# Designing a minibinder against a polymer-forming cytoskeletal protein

The target is a polymer-forming cytoskeletal protein from Eubacteriales, or possibly one domain of it.

Target sequence: MNNEKRFECDVVVMPGAELDTDICITGNVYMEKGSNANGYDIDVGESFFANHADFFNVHAGEDFSITRSIGNDVRVEGDVILKDICVLGDVFANGNVSISPNSSVWDVSAMGTVEVQVDVHAQNIMALEKIFKDVKSDAKKLQSKQVEFYLSVS

The site spans loops and strands, with the aromatic F56 and W106 and the aliphatic I70 lying among the acidic D54, D73, D90 and D107. The binder is a helical protein of 75 residues.

Starting binder: MKTPDEIVEEVLLELAQGEPGRAARFIFERRERGDSQEAIRAAARSDEDNPGLYPAIYAARREMIRRVRERLDAQ

The predicted pose of the binder on its target:
């Protein structure tokens, strides 16, 4: 274990605030607009939320829902929802993953379903149950029990 | 206006030409061939000819995030 701070509550990273260490939180984390994990890792016992925030690696024990945020690698025991243009590295979900239009990710892996909306760029996508992908998004490899393509209007 | 992926690629190329350029080149080349970030980290960890590459990858990823944010916000 590195230098880290532990909290047994929910944590809000206030607008413009920056982390100065790794953190491990038993509750939920909310990263407000302009907040920055400053390259530190975040371990969340429950769910992780971010709005126009920058983070690095995140592990969430429940769900992960971000909007207009940039991060690195993400491991989530529940579902991952990316909204309004997100940039991530590798994404793993024990549930489902939904990737909003114009987002950029590397590898995506889900035990459920992966939905890939229009103009998304990804490397490898694996979904145990189903990949549901807009024809106008880009991925180098798709692997799933079912792969379904659709065409949205945006 | 550039897509987020175009920005990511542009930033990686810029880092590859600067310091620490070796780590960024390592990342860029493997991204192009489809390697996951985990595979990239594993390859860097095992590269006995390039000690220090592994920690430099994290530094390169942190700088990439900073620059991508800057450019996305400027658009």
């Amino acid at each position: 274990m590195n230098n880290e701070k532990r909290f047994e509550c929910d944590v809000v990273v206030m607008p413009g605030a920056e982390l100065d260490t790794d953190i491990c939180i038993t509750g939920n984390v909310y990263m407000e607009k302009g907040s920055n994990a400053n390259g530190y890792d975040i371990d969340v016992g429950e769910s992780f939320f971010a709005n126009h925030a920058d983070f690095f690696n995140v592990h969430a024990g429940e769900d992960f829902s971000i909007t207009r945020s940039i991060g690195n690698d993400v491991r989530v025991e529940g579902d991952v929802i990316l909204k309004d243009i997100c940039v991530l590295g590798d994404v793993f979900a024990n549930g489902n993953v939904s990737i909003s239009p114009n987002s950029s990710v590397w590898d995506v892996s889900a035990m459920g379903t992966v939905e890939v909306q229009v103009d998304v760029h990804a490397q490898n996508i694996m979904a145990l149950e189903k990949i549901f992908k807009d024809v106008k998004s880009d991925a180098k490899k798709l692997q799933s029990k079912q792969v379904e393509f659709y065409l949205s209007v945006s | 206006m550039k897509t987020p992926d175009e920005i990511v690629e542009e930033v990686l190329l810029e880092l590859a030409q600067g310091e620490p350029g070796r780590a960024a080149r390592f990342i860029f080349e493997r991204r192009e061939r489809g390697d996951s970030q985990e595979a990239i980290r594993a390859a860097a960890r095992s590269d006995e000819d390039n000690p220090g590459l592994y920690p430099a990858i994290y530094a390169a990823r942190r700088e990439m995030i900073r620059r991508v944010r800057e450019r996305l916000d400027a658009q």

Every structure and binding outcome here comes from a model, and none has been measured. Each variant is made from the best design so far, the incumbent, and compared with it.

## 1. Positions 36 and 61

Following S to D at position 36 and R to Y at position 61, the target is predicted to be bound far worse than by the incumbent. No reliable pose emerges. Binder S36 had rested against target D107, so aspartate may bring charge repulsion. Binder R61 had contacted target F56 and W106 and hydrogen-bonded to N72, which a rigid ring may not manage. Either mutation could be responsible.

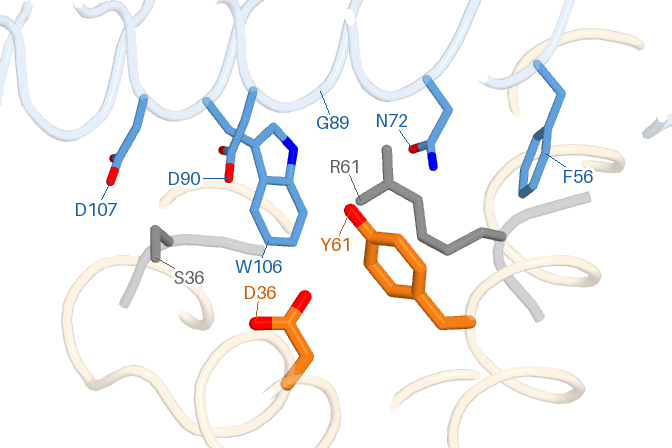
R to Y at position 61 and S to D at position 36 are laid onto the earlier pose near target F56, W106 and D107, with old side chains gray, new ones orange and target residues blue. In every panel, a dashed line is a polar contact in that particular model; a bond that most other predictions lack is treated as absent in the text.

## 2. Positions 38, 40, 58 and 69

Carrying E to Y at position 38, I to T at 40, Y to S at 58 and R to Y at 69, the binder forms a far weaker predicted interaction. The model cannot place it confidently. In the incumbent, E38's backbone bonds to target D90, while I40 and Y58 cover target W106 and F56. Binder R69 forms a salt bridge with target D54 and hydrogen bonds to H52 and nearby backbone. Losing that charge and shrinking the hydrophobic side chains could both hurt.

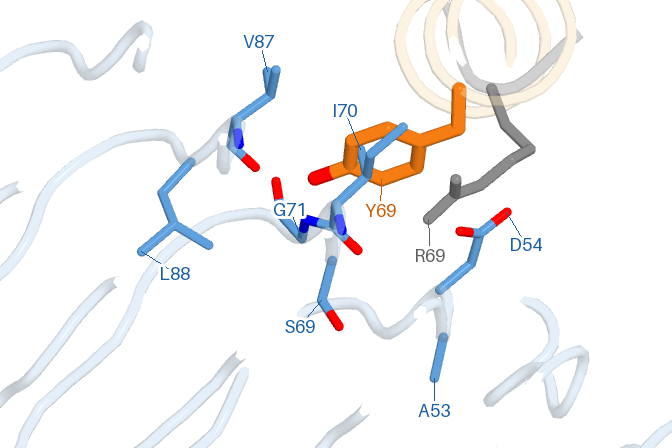
R to Y at position 69 is laid onto the earlier pose near target D54 and I70.

## 3. Positions 5 and 37

In our computational screen, D to H at position 5 with Q to N at position 37 is predicted to strengthen binding. Binder H5 keeps the hydrogen bond to target H121 but loses the one to S104. The shorter amide at 37 bonds to target D73 instead of N72, still touching D90 and W106, and may fit this acidic patch better. Binder E32 loses its backbone bond to target K140. The pair shares the credit, and this variant becomes the incumbent.

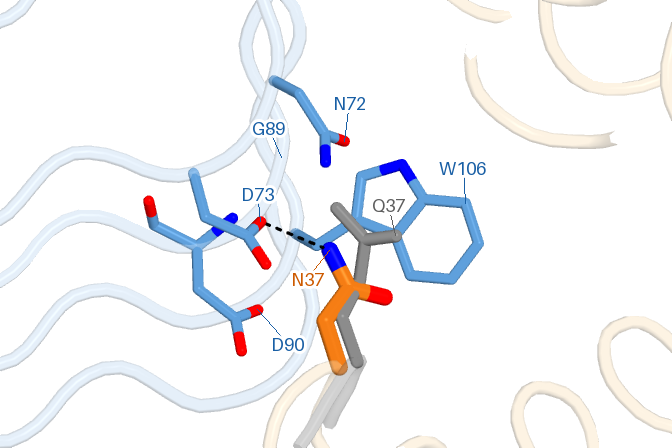
Q to N at position 37 is shown with target N72, D73, D90 and W106.

## 4. Positions 41 and 64

R to K at position 41 with M to R at position 64 makes predicted binding far weaker. Binder K41 preserves the salt bridge to target D73. Position 64, previously without a steady contact, now bonds to target N72, while binder R61 loses both N72 and W106. The arginines, a helical turn apart, may be competing for space. The incumbent stays.

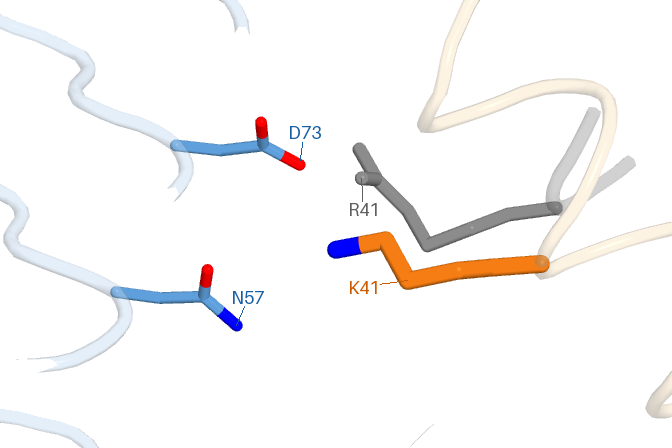
R to K at position 41 is shown with target N57 and D73.

## 5. Positions 54 and 64

Following Y to L at position 54 and M to R at position 64, the target is expected to be bound far worse. Neither side chain at 54 holds a steady contact. Binder R64 reaches target W106, but H5 loses its bond to target H121, and N37 trades its backbone bond to target D90 for a side-chain bond and stops packing against D73. The new contact apparently comes at a cost elsewhere.

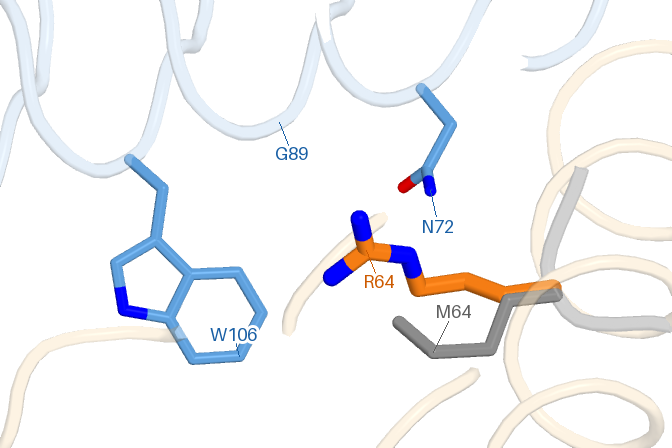
M to R at position 64 is shown with target N72 and W106.

## 6. Positions 28 and 30

Carrying F to Q at position 28 and R to G at position 30, the binder forms a stronger predicted interaction than the incumbent does. Neither position, both in helix 2, steadily touches the target before or after, so contacts do not explain the gain. Both mutations are carried forward.

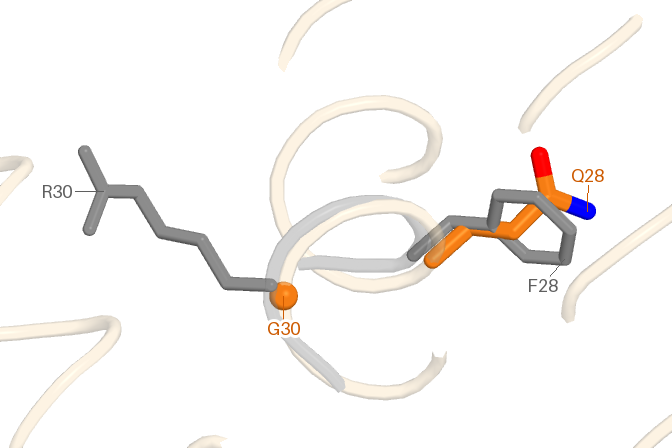
F to Q at position 28 and R to G at position 30 are shown, with no target residue close enough to draw.

## 7. Positions 13, 41, 47 and 61

Our screen predicts that L to E at position 13, R to K at 41, D to N at 47 and R to L at 61 together strengthen binding. Positions 13 and 47 have no steady target contact, and K41 retains the salt bridge to target D73. Binder L61 gives up target N72 and W106 but keeps F56, a natural partner for leucine. Binder N37 picks up the N72 hydrogen bond, and the backbone of binder D35 bonds to W106. No mutation can be singled out, and all four enter the incumbent.

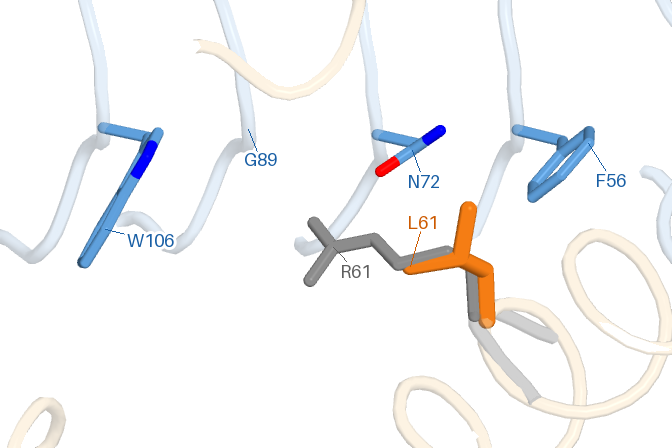
R to L at position 61 is shown with target F56, N72 and W106.

## 8. Positions 5 and 37

H to E at position 5 with N to Q at position 37 makes computed binding far weaker. No dependable pose remains. Binder H5 had leaned on target H121, and N37 had bonded to target N72, D73 and D90. The starting design accommodated an acid at 5 and glutamine at 37, so the trouble may be glutamate's extra length or the changed surroundings.

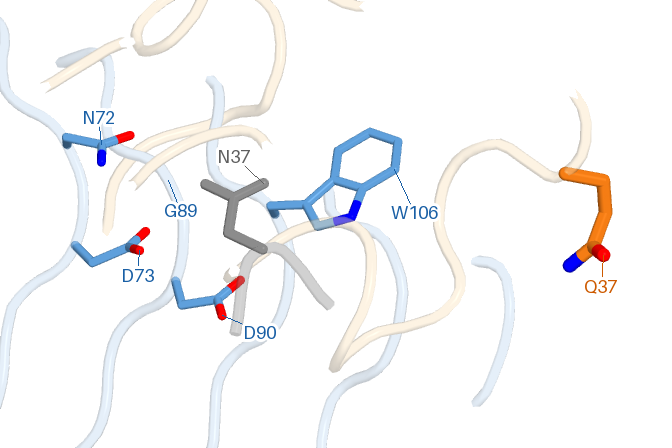
N to Q at position 37 is laid onto the earlier pose near target N72, D73 and D90.

## 9. Positions 4 and 58

Following P to T at position 4 and Y to V at position 58, the target is predicted to be bound about as well as before. Binder T4 keeps proline's contact with target I85, touches S104 and adds hydrogen bonds to N102. Binder V58 still meets target F56. The added bonds bring no net gain, perhaps because they merely replace bonds to water, and the incumbent stays.

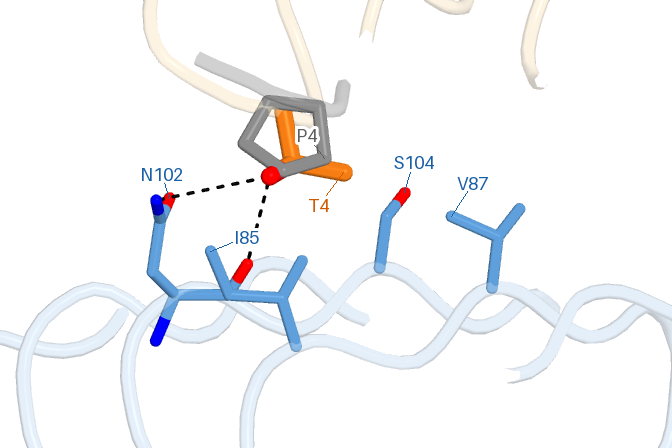
P to T at position 4 is shown with target I85, N102 and S104.

## 10. Positions 31 and 41

Carrying R to Q at position 31 and K to F at position 41, the binder forms a far weaker modelled interaction. Binder Q31 still touches target W106 but lacks the backbone bond to Q123. Binder F41 only grazes target N72 and D73, and the salt bridge is gone. Removing positive charges facing an acidic surface is a plausible cause.

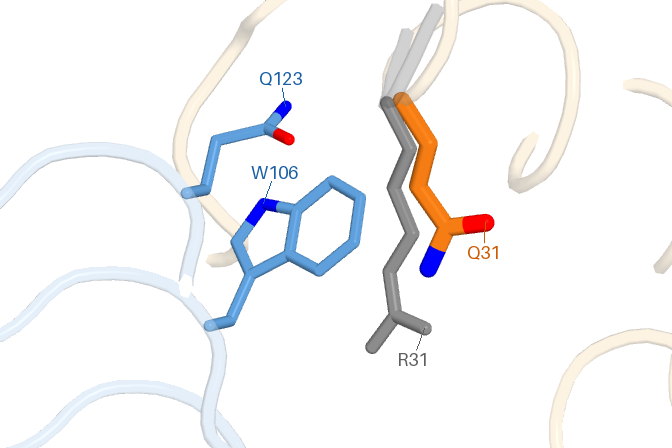
R to Q at position 31 is shown with target W106 and Q123.

## 11. Positions 45 and 56

In our screen, R to A at position 45 with A to E at position 56 is predicted to leave binding about unchanged. Neither binder position has a steady target contact in either form, which may be why the charge changes are tolerated. The mutations are not kept.

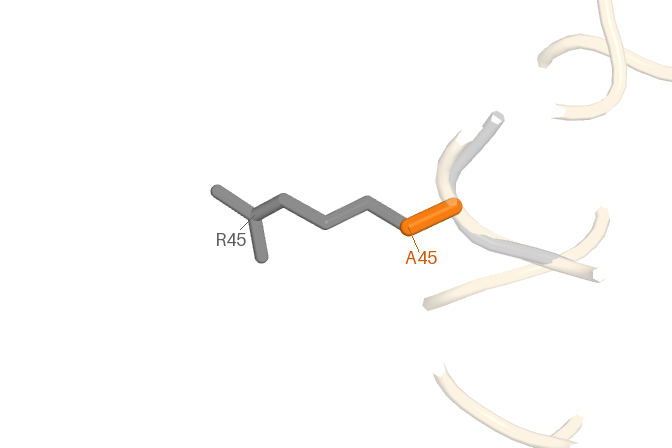
R to A at position 45 is shown, with no target residue close enough to draw.

## 12. Positions 54 and 64

Y to L at position 54 with M to R at position 64 makes predicted binding stronger. Position 54 still has no steady contact, while R64 settles against target W106. Binder R31 gains salt bridges to target D90 and D107 and bonds to Q123 through its side chain instead of its backbone. Binder D35 and S36 release target W106 and D107.

This same pair fared badly in variant 5. Replacing R61 with leucine may have relieved crowding and repulsion around R64, although other positions have also changed. This variant becomes the incumbent.

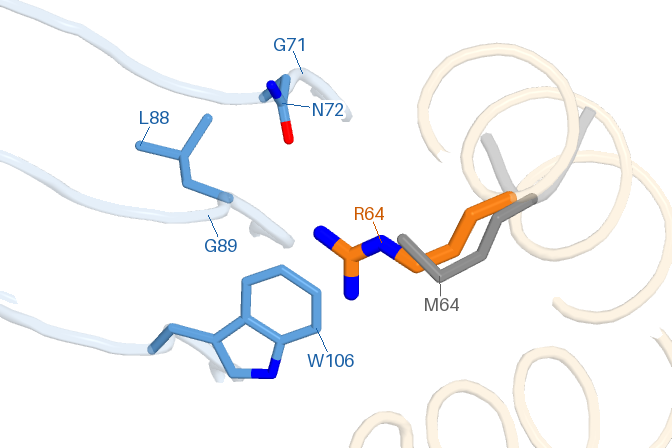
M to R at position 64 is shown with target N72, L88 and W106.

## 13. Positions 61, 64, 68 and 69

Following L to F at position 61, R to L at 64, V to W at 68 and R to Q at 69, the target is predicted to be bound far worse. The model finds no trustworthy pose. In the incumbent, L61 meets target F56 and W106, R64 meets W106, and V68 meets V87. Larger rings may crowd this face of helix 4, and glutamine cannot reproduce R69's salt bridge to target D54. Their separate effects are unknown.

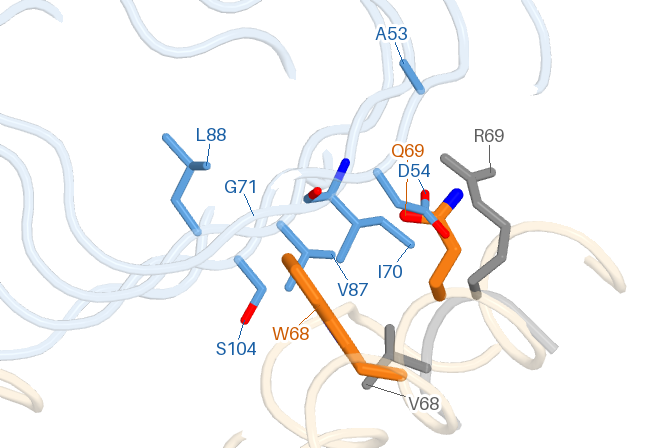
R to Q at position 69 and V to W at position 68 are laid onto the earlier pose near target D54, I70 and V87.

## 14. Positions 32 and 64

Carrying E to Y at position 32 and R to M at position 64, the binder forms a weaker predicted interaction. Binder E32 had only brushed target K140, and tyrosine finds no steady partner. Binder M64 does not hold target W106, and R31 loses its salt bridges and its bond to target Q123. This largely reverses the contact changes of variant 12, suggesting that R64 helps position R31.

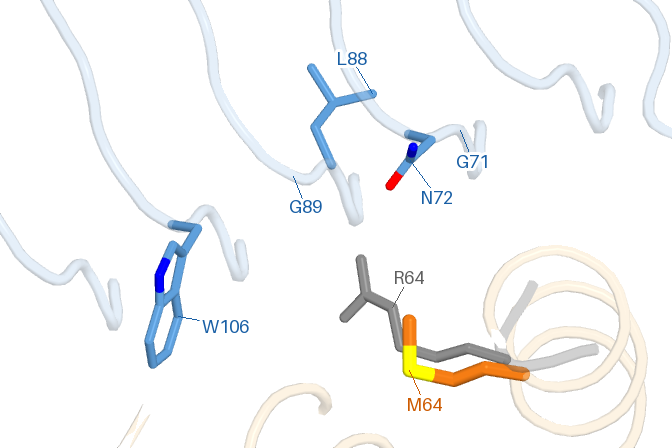
R to M at position 64 is shown with target N72, L88 and W106.

## 15. Positions 31 and 64

Our screen predicts that R to V at position 31 with R to I at position 64 greatly weakens binding. Binder V31 still touches target W106 but cannot pair with D90 and D107 or bond to Q123. Binder I64 loses W106, and Y58 leaves target F56. Short hydrophobic side chains seem poor substitutes for arginine's reach and charge here.

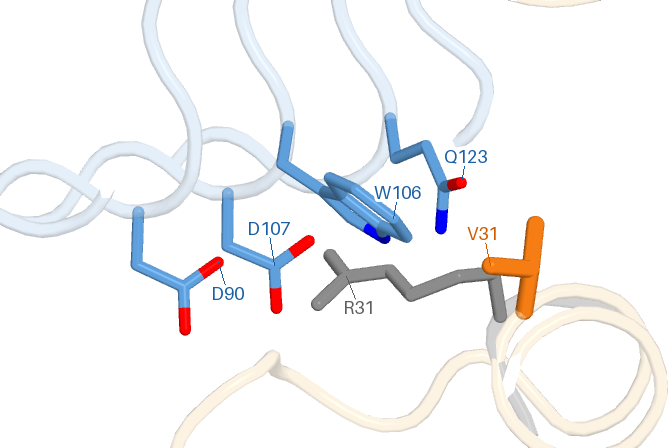
R to V at position 31 is shown with target D90, W106, D107 and Q123.

## 16. Positions 8 and 34

V to N at position 8 with G to L at position 34 makes expected binding far weaker. The variant cannot be placed with confidence. Binder V8 had lightly touched target V87 and S104, and the backbone of G34 had bonded to target N124. Leucine may disfavor a loop shape that glycine allows, or asparagine may destabilize helix 1.

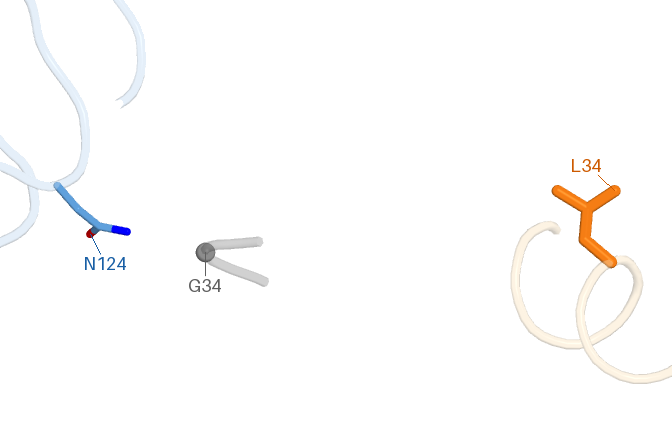
G to L at position 34 is laid onto the earlier pose near target N124.

## The resulting design

Variant 12 is the best overall, combining its own mutations with those of variants 3, 6 and 7. It is predicted to bind far better than the starting design, with a confidently modelled interface.

Final binder: MKTPHEIVEEVLEELAQGEPGRAARFIQEGRERGDSNEAIKAAARSNEDNPGLLPAIYAALRERIRRVRERLDAQ

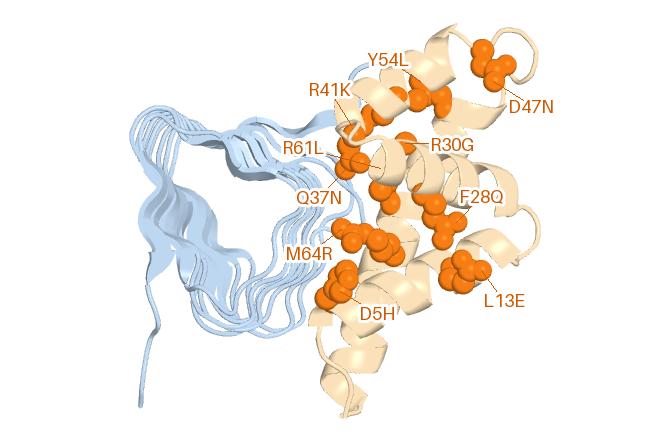
The whole final complex shows the target in pale blue, the binder in pale orange and side chains that differ from the start as orange spheres.

## What this target wants

The predictions favor positive side chains facing the target's acids: binder R31 at D90 and D107, lysine or arginine at 41 beside D73, and R69 at D54. They also favor a short amide at binder position 37 near target D73 and D90, histidine at 5 against target H121, and glycine at 34 beside target N124.

Helix 4 supplies much of the packing. Binder Y58, L61 and I65 cover target F56, I65 and L72 meet target I70, and V68 meets target V87. Arginine at 64 is favored against target W106, but only in the later background that includes L61.

The predictions argue against neutral residues at binder positions 31, 41 and 69, an acid at 36, aromatic rings at 61 or 68, and arginines at both 61 and 64. Because every variant combines mutations, these preferences remain inferences, and each may depend on the rest of the binder.